The starting design was an antibody Fv against the RNA-binding protein KhpA from Sporolactobacillus. It sat with its heavy chain on a loop of the target and its light chain across the neighbouring helices and strand. Every structure and binding change here came from computation, not from observation.

The target: MEELIKAIVFPLIDDHEHVQIEKQEEPDHVTYVLTVAKQDMGKVIGRHGSVAEAVRTVVSAVGSAKGLDVRFLIRE

The starting design: VH: EVQLLESGGGLVQPGGSLRLSCAASGITDFGDYDMYWVRQAPGKGLEWIGSIHGGSSSNTYYADSAKGRFTISRDNSKNTLYLQMNSLRAEDTAVYYCARGLDPDTLAFDLWGQGTLVTVSS VL: DIQMTQSPSSLSASVGDRVTITCQASESYLDYNLAWYQQKPGKAPKLLIYRVDDLQSGVPSRFSGSGSGTDFTLTISSLQPEDFATYYCQQGYYDGTLIITFGGGTKVEIK

Numbering is sequential along each chain; H: and L: mark the antibody's heavy and light chains, and unprefixed residues are the target's. H:D34, H:H53 and H:P104 gathered around H48 in the loop. CDR-L1 lay along the strand from L73 to R75, CDR-L2 reached K38 and M41, and CDR-L3 met H48, E53 and R56.

Round one tried H:H53→R + L:Y32→R. The histidine had hydrogen-bonded to H48, and the tyrosine had rested on I45 and I74. Owing to this pair, the complex was predicted to weaken greatly. No reliable pose emerged; a charge against two isoleucines may have been costly.

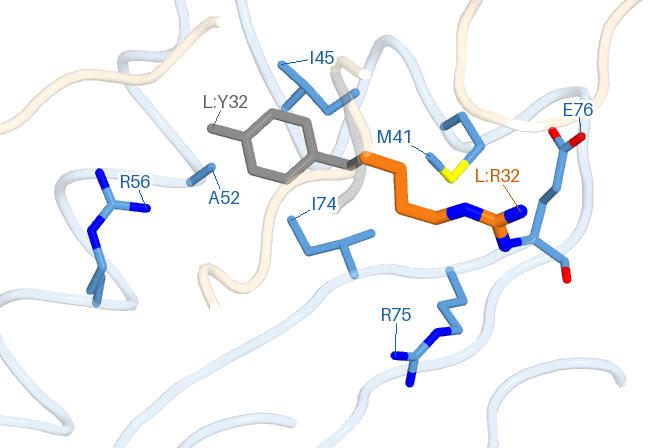
L:Y32→R laid onto the earlier pose near I45 and I74, with the old side chain gray, the new one orange and target residues blue. Here and below, any dashes link polar atoms that lie close in one sampled model; the description keeps to bonds found in a majority of the models.

Round two was L:D31→E + L:D54→Q + L:Y94→W. The aspartates had formed salt bridges with R75 and K38 respectively, while the tyrosine touched H48 and hydrogen-bonded to R56 through backbone. Per the model, the set probably lowered affinity. The pose was uncertain, leaving the cause open.

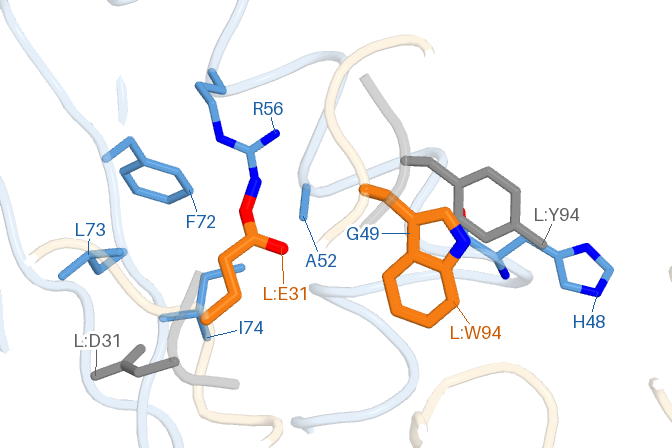
L:Y94→W and L:D31→E, with H48, R56 and I74.

In round three, H:H53→W + H:P104→D + L:D31→N altered two neighbours of H48 and the partner of R75. The proline, in CDR-H3, had also leaned on R47. Introducing them gave a predicted decline in binding. Without a dependable pose, lost proline rigidity was only one possible explanation.

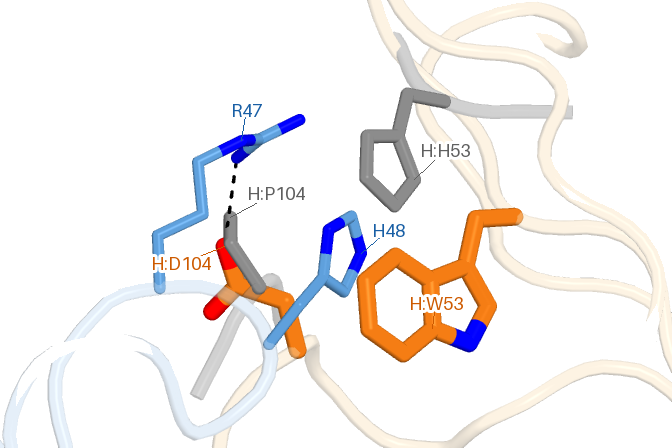
H:P104→D and H:H53→W, with R47 and H48.

Round four, L:L30→G + L:D54→S + L:Y94→R, changed a leucine that grazed L73, the partner of K38 and the tyrosine on H48. With these, the modelled complex weakened, and its geometry was unclear. Perhaps arginine sat poorly so near R56.

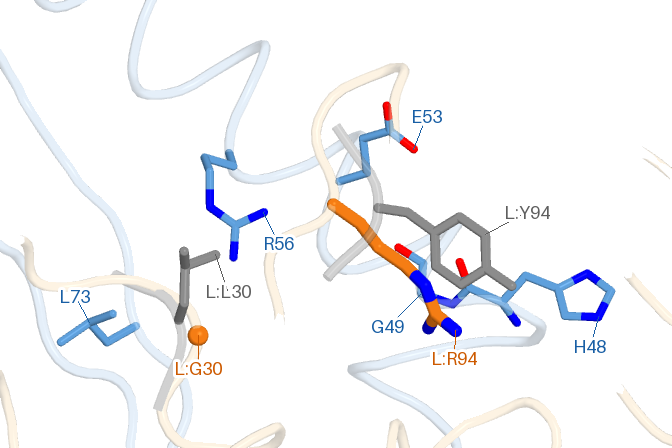
L:Y94→R and L:L30→G, with H48, R56 and L73.

Round five brought H:D34→R + L:Y29→H + L:Y32→R. The aspartate, in CDR-H1, had hydrogen-bonded to H48; L:Y29 had lain on R56 and L73, and L:Y32 on the isoleucines. According to the model, affinity probably fell steeply. No pose was trustworthy, but two more arginines plausibly clashed with an already basic surface.

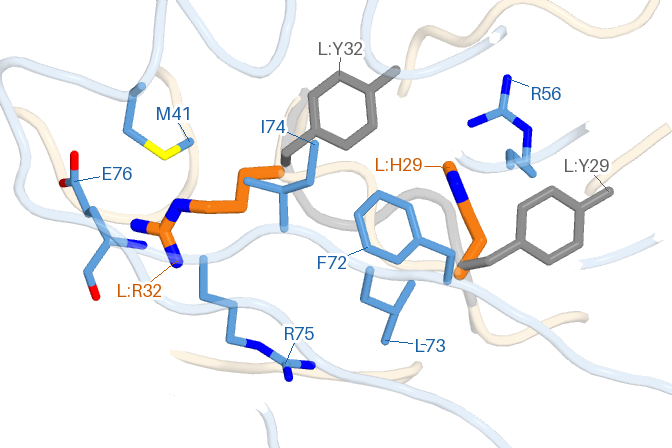
L:Y32→R and L:Y29→H laid onto the earlier pose, with R56, L73 and I74.

Round six, H:D34→I + L:Y29→P, revisited the hydrogen bond to H48 and the ring over R56 and L73. What came out was a large predicted decline in binding, with no settled pose. Isoleucine has no side-chain hydrogen bond to offer, and proline might have distorted CDR-L1.

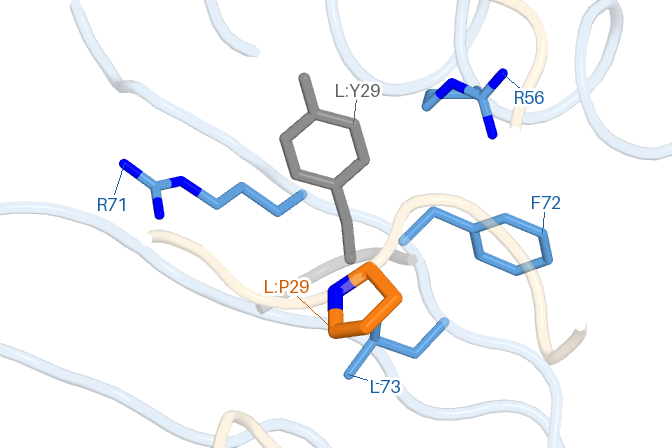
L:Y29→P laid onto the earlier pose, with R56 and L73.

Round seven combined H:D34→Y + H:G55→E + L:R51→N. The aspartate had held H48, the glycine had no lasting contact, and the arginine had rested on M41. Owing to these replacements, the computed complex weakened sharply. It could not be placed reliably; tyrosine may have been too bulky beside H48.

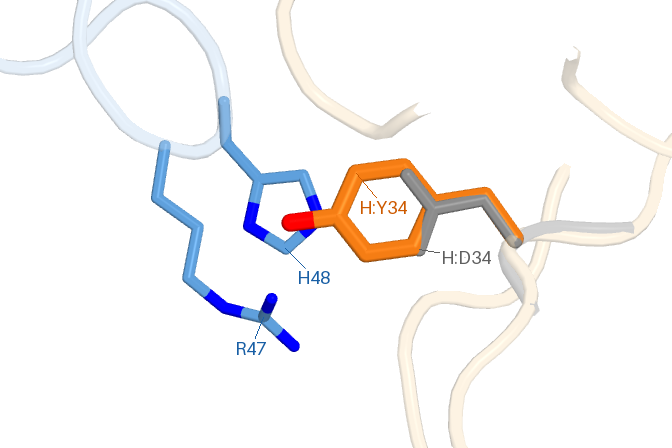
H:D34→Y laid onto the earlier pose, with R47 and H48.

In round eight, H:P104→G + L:Y32→D + L:Y94→K replaced the rings lying on R47, the isoleucines and H48. Per the model, affinity probably dropped a long way. No firm pose remained, conceivably because so much packing surface went at once.

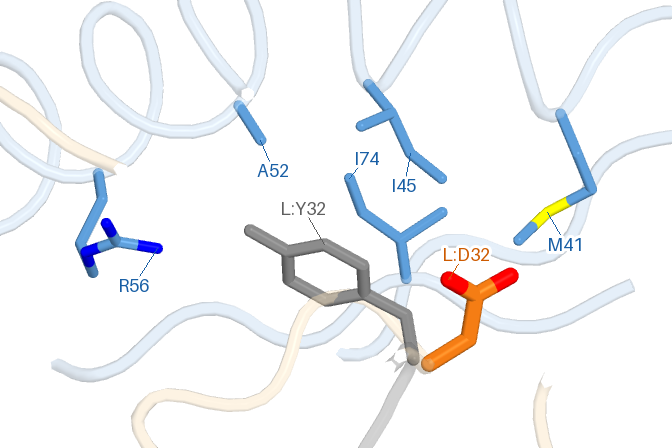
L:Y32→D laid onto the earlier pose, with I45 and I74.

Round nine was H:T106→S + L:Y94→F. The threonine had made no steady contact, while the tyrosine had met H48 and R56. Introducing the pair brought a predicted decline in binding. The pose was doubtful, and the contacts did not explain why such conservative changes mattered.

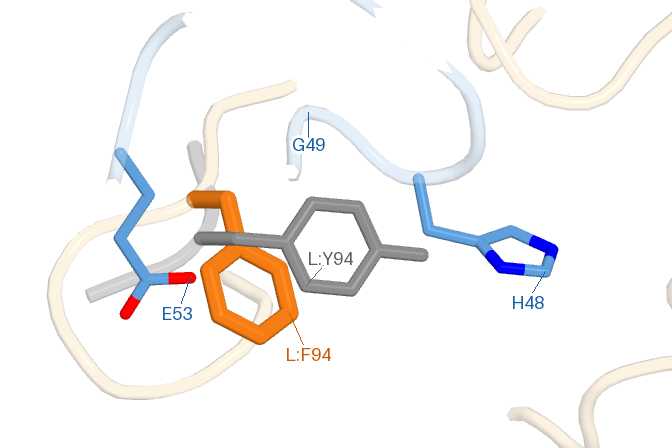
L:Y94→F, with H48, G49 and E53.

Round ten, H:D34→S + L:L30→R + L:D95→I, changed the partner of H48, the leucine brushing L73 and an acid close to the like-charged E53. With them, the complex was predicted to weaken greatly, and it had no clear pose. Every variant replacing H:D34 had fared very poorly, suggesting that its bond to H48 mattered, though it was never changed alone.

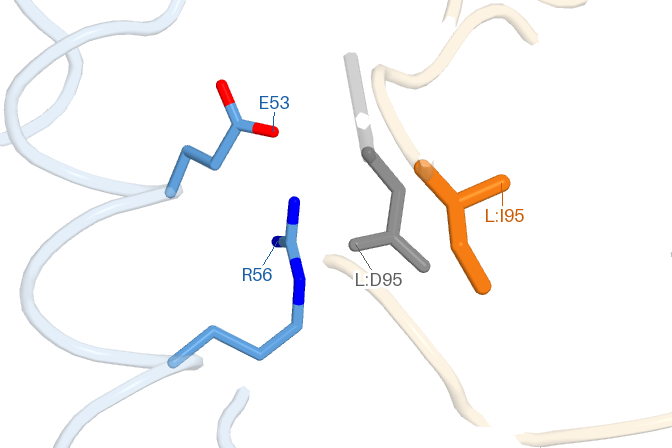
L:D95→I laid onto the earlier pose, with E53 and R56.

Round eleven tried H:H53→W + L:D53→K + L:Y94→W. Both aromatic residues had touched H48, and the aspartate, in CDR-L2, had sat near the acidic E76. Per the model, the set probably boosted affinity, and it became the running best. Both tryptophans packed against H48, L:W94 also reached I45 and G49, and L:K53 lay against E76, although L:G96 lost a backbone hydrogen bond to E53. Each tryptophan had appeared in a losing set, so relief of charge repulsion was an appealing, unproven explanation.

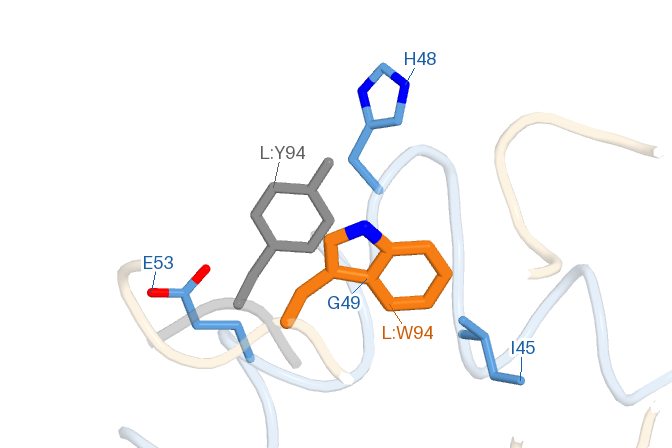
L:Y94→W, with I45, H48 and G49.

On that background, round twelve made L:D31→V + L:D54→N. By then L:D31 only skimmed I74, while L:D54 paired with K38 but sat close to E76. Introducing them gave a large predicted improvement in binding, and both were carried forward. The valine settled on I45 and I74, the asparagine hydrogen-bonded to K38 and E76, and L:L30 gained contact with A52, E53 and R56. New nonpolar packing and less repulsion both probably helped. Glutamine and serine at L:54 had also removed the charge, in losing sets, so neutrality was no guarantee.

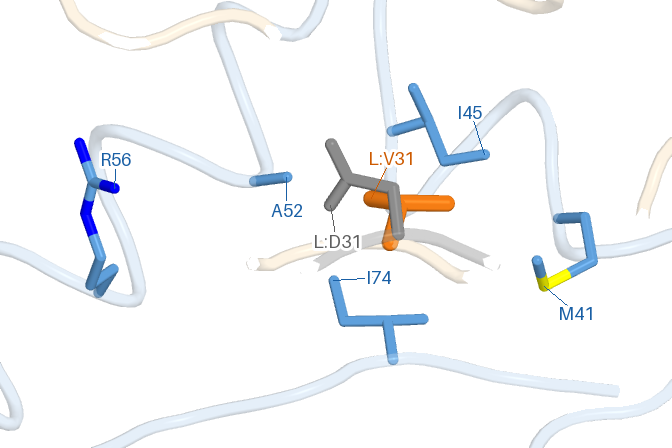
L:D31→V, with I45 and I74.

Round thirteen was H:G55→F + L:L30→H. The glycine had grazed R47; the leucine lay on A52, E53 and R56, its backbone bonded to that of I74. Owing to this pair, the modelled complex weakened greatly. The phenylalanine still only grazed R47, the histidine kept just R56, and L:V31 left both isoleucines. Despite a few new contacts nearby, CDR-L1 seemed to have been unseated.

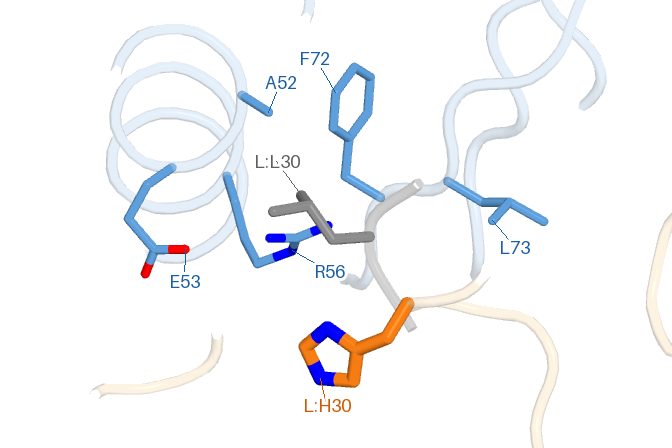
L:L30→H, with A52, E53 and R56.

Round fourteen made H:P104→N + L:Y32→F + L:W94→R. The proline had held R47 and H48, the tyrosine now ran along L73 to R75, and the tryptophan covered I45, H48 and G49. By the model's estimate, affinity probably fell sharply. No convincing pose appeared; losing two rings around the target loop was a likely contributor.

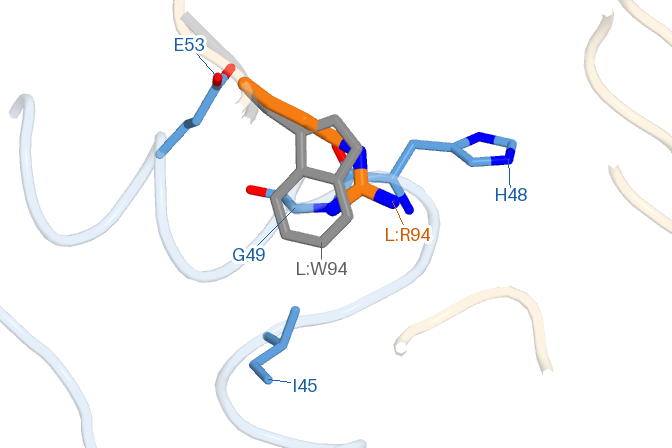
L:W94→R laid onto the earlier pose, with I45, H48 and G49.

Round fifteen tried H:G54→I + H:D105→Y + L:V31→E. The glycine had brushed R47, the aspartate had rested on G42 and I45, and the valine on I45 and I74. The result was a predicted improvement in binding and a new running best. H:I54 lightly touched R47 and H48, H:Y105 lay on G42, and L:E31 formed a salt bridge with R75. L:Y32 returned to the isoleucines, while L:L30 left the helix. The salt bridge and a ring over exposed glycine may both have helped, though the same glutamate had been in round two's losing set.

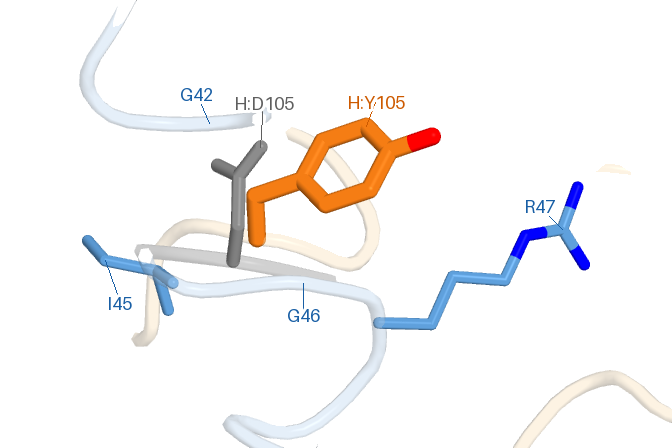
H:D105→Y, with G42 and I45.

Round sixteen, H:Y105→N + L:E31→R + L:Y32→W, changed the contacts with G42, R75 and the isoleucines. With these, the complex was predicted to weaken greatly. The pose was unreliable, but an arginine facing R75 would likely have turned attraction into repulsion.

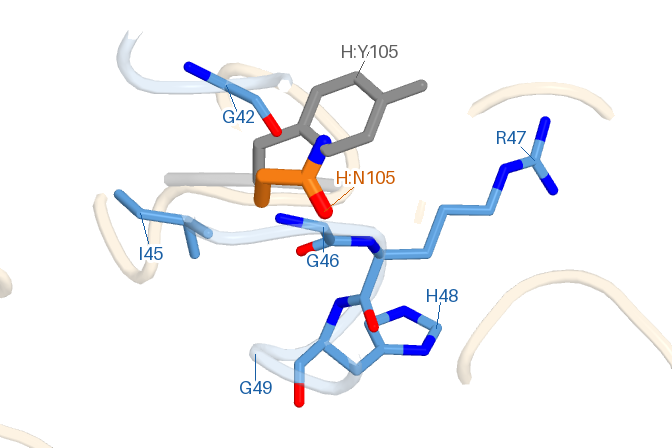
H:Y105→N laid onto the earlier pose, with G42 and I45.

The overall best came from round fifteen, with a confidently modelled interface and predicted binding far better than at the start. It carried H:H53→W + H:G54→I + H:D105→Y + L:D31→E + L:D53→K + L:D54→N + L:Y94→W.

Its sequence: VH: EVQLLESGGGLVQPGGSLRLSCAASGITDFGDYDMYWVRQAPGKGLEWIGSIWIGSSSNTYYADSAKGRFTISRDNSKNTLYLQMNSLRAEDTAVYYCARGLDPYTLAFDLWGQGTLVTVSS VL: DIQMTQSPSSLSASVGDRVTITCQASESYLEYNLAWYQQKPGKAPKLLIYRVKNLQSGVPSRFSGSGSGTDFTLTISSLQPEDFATYYCQQGYWDGTLIITFGGGTKVEIK

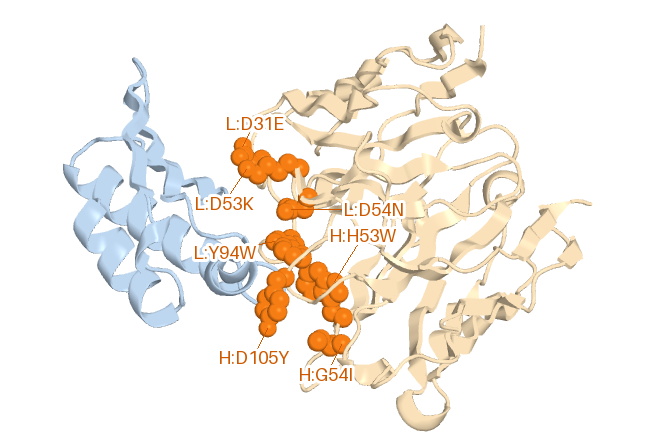
The whole final complex, with the target pale blue, the binder pale orange and side chains differing from the start as orange spheres.

No replacement was tried alone, so the lessons rested on combinations. The predictions favored enclosing H48 with a hydrogen-bonding aspartate at H:34, proline at H:104 and tryptophans at H:53 and L:94. They favored tyrosine at H:105 over G42, and tyrosine at L:32 over I45 and I74. L:31 could offer either valine to those isoleucines or glutamate to R75. Around K38 and E76, they favored arginine at L:51, lysine at L:53 and asparagine at L:54, while aspartate at L:95 paired with R56.

The things to avoid, on these predictions, were acids crowding E76, positive charges at L:31 or L:94, and replacing H:D34, H:P104, L:L30 or L:Y32.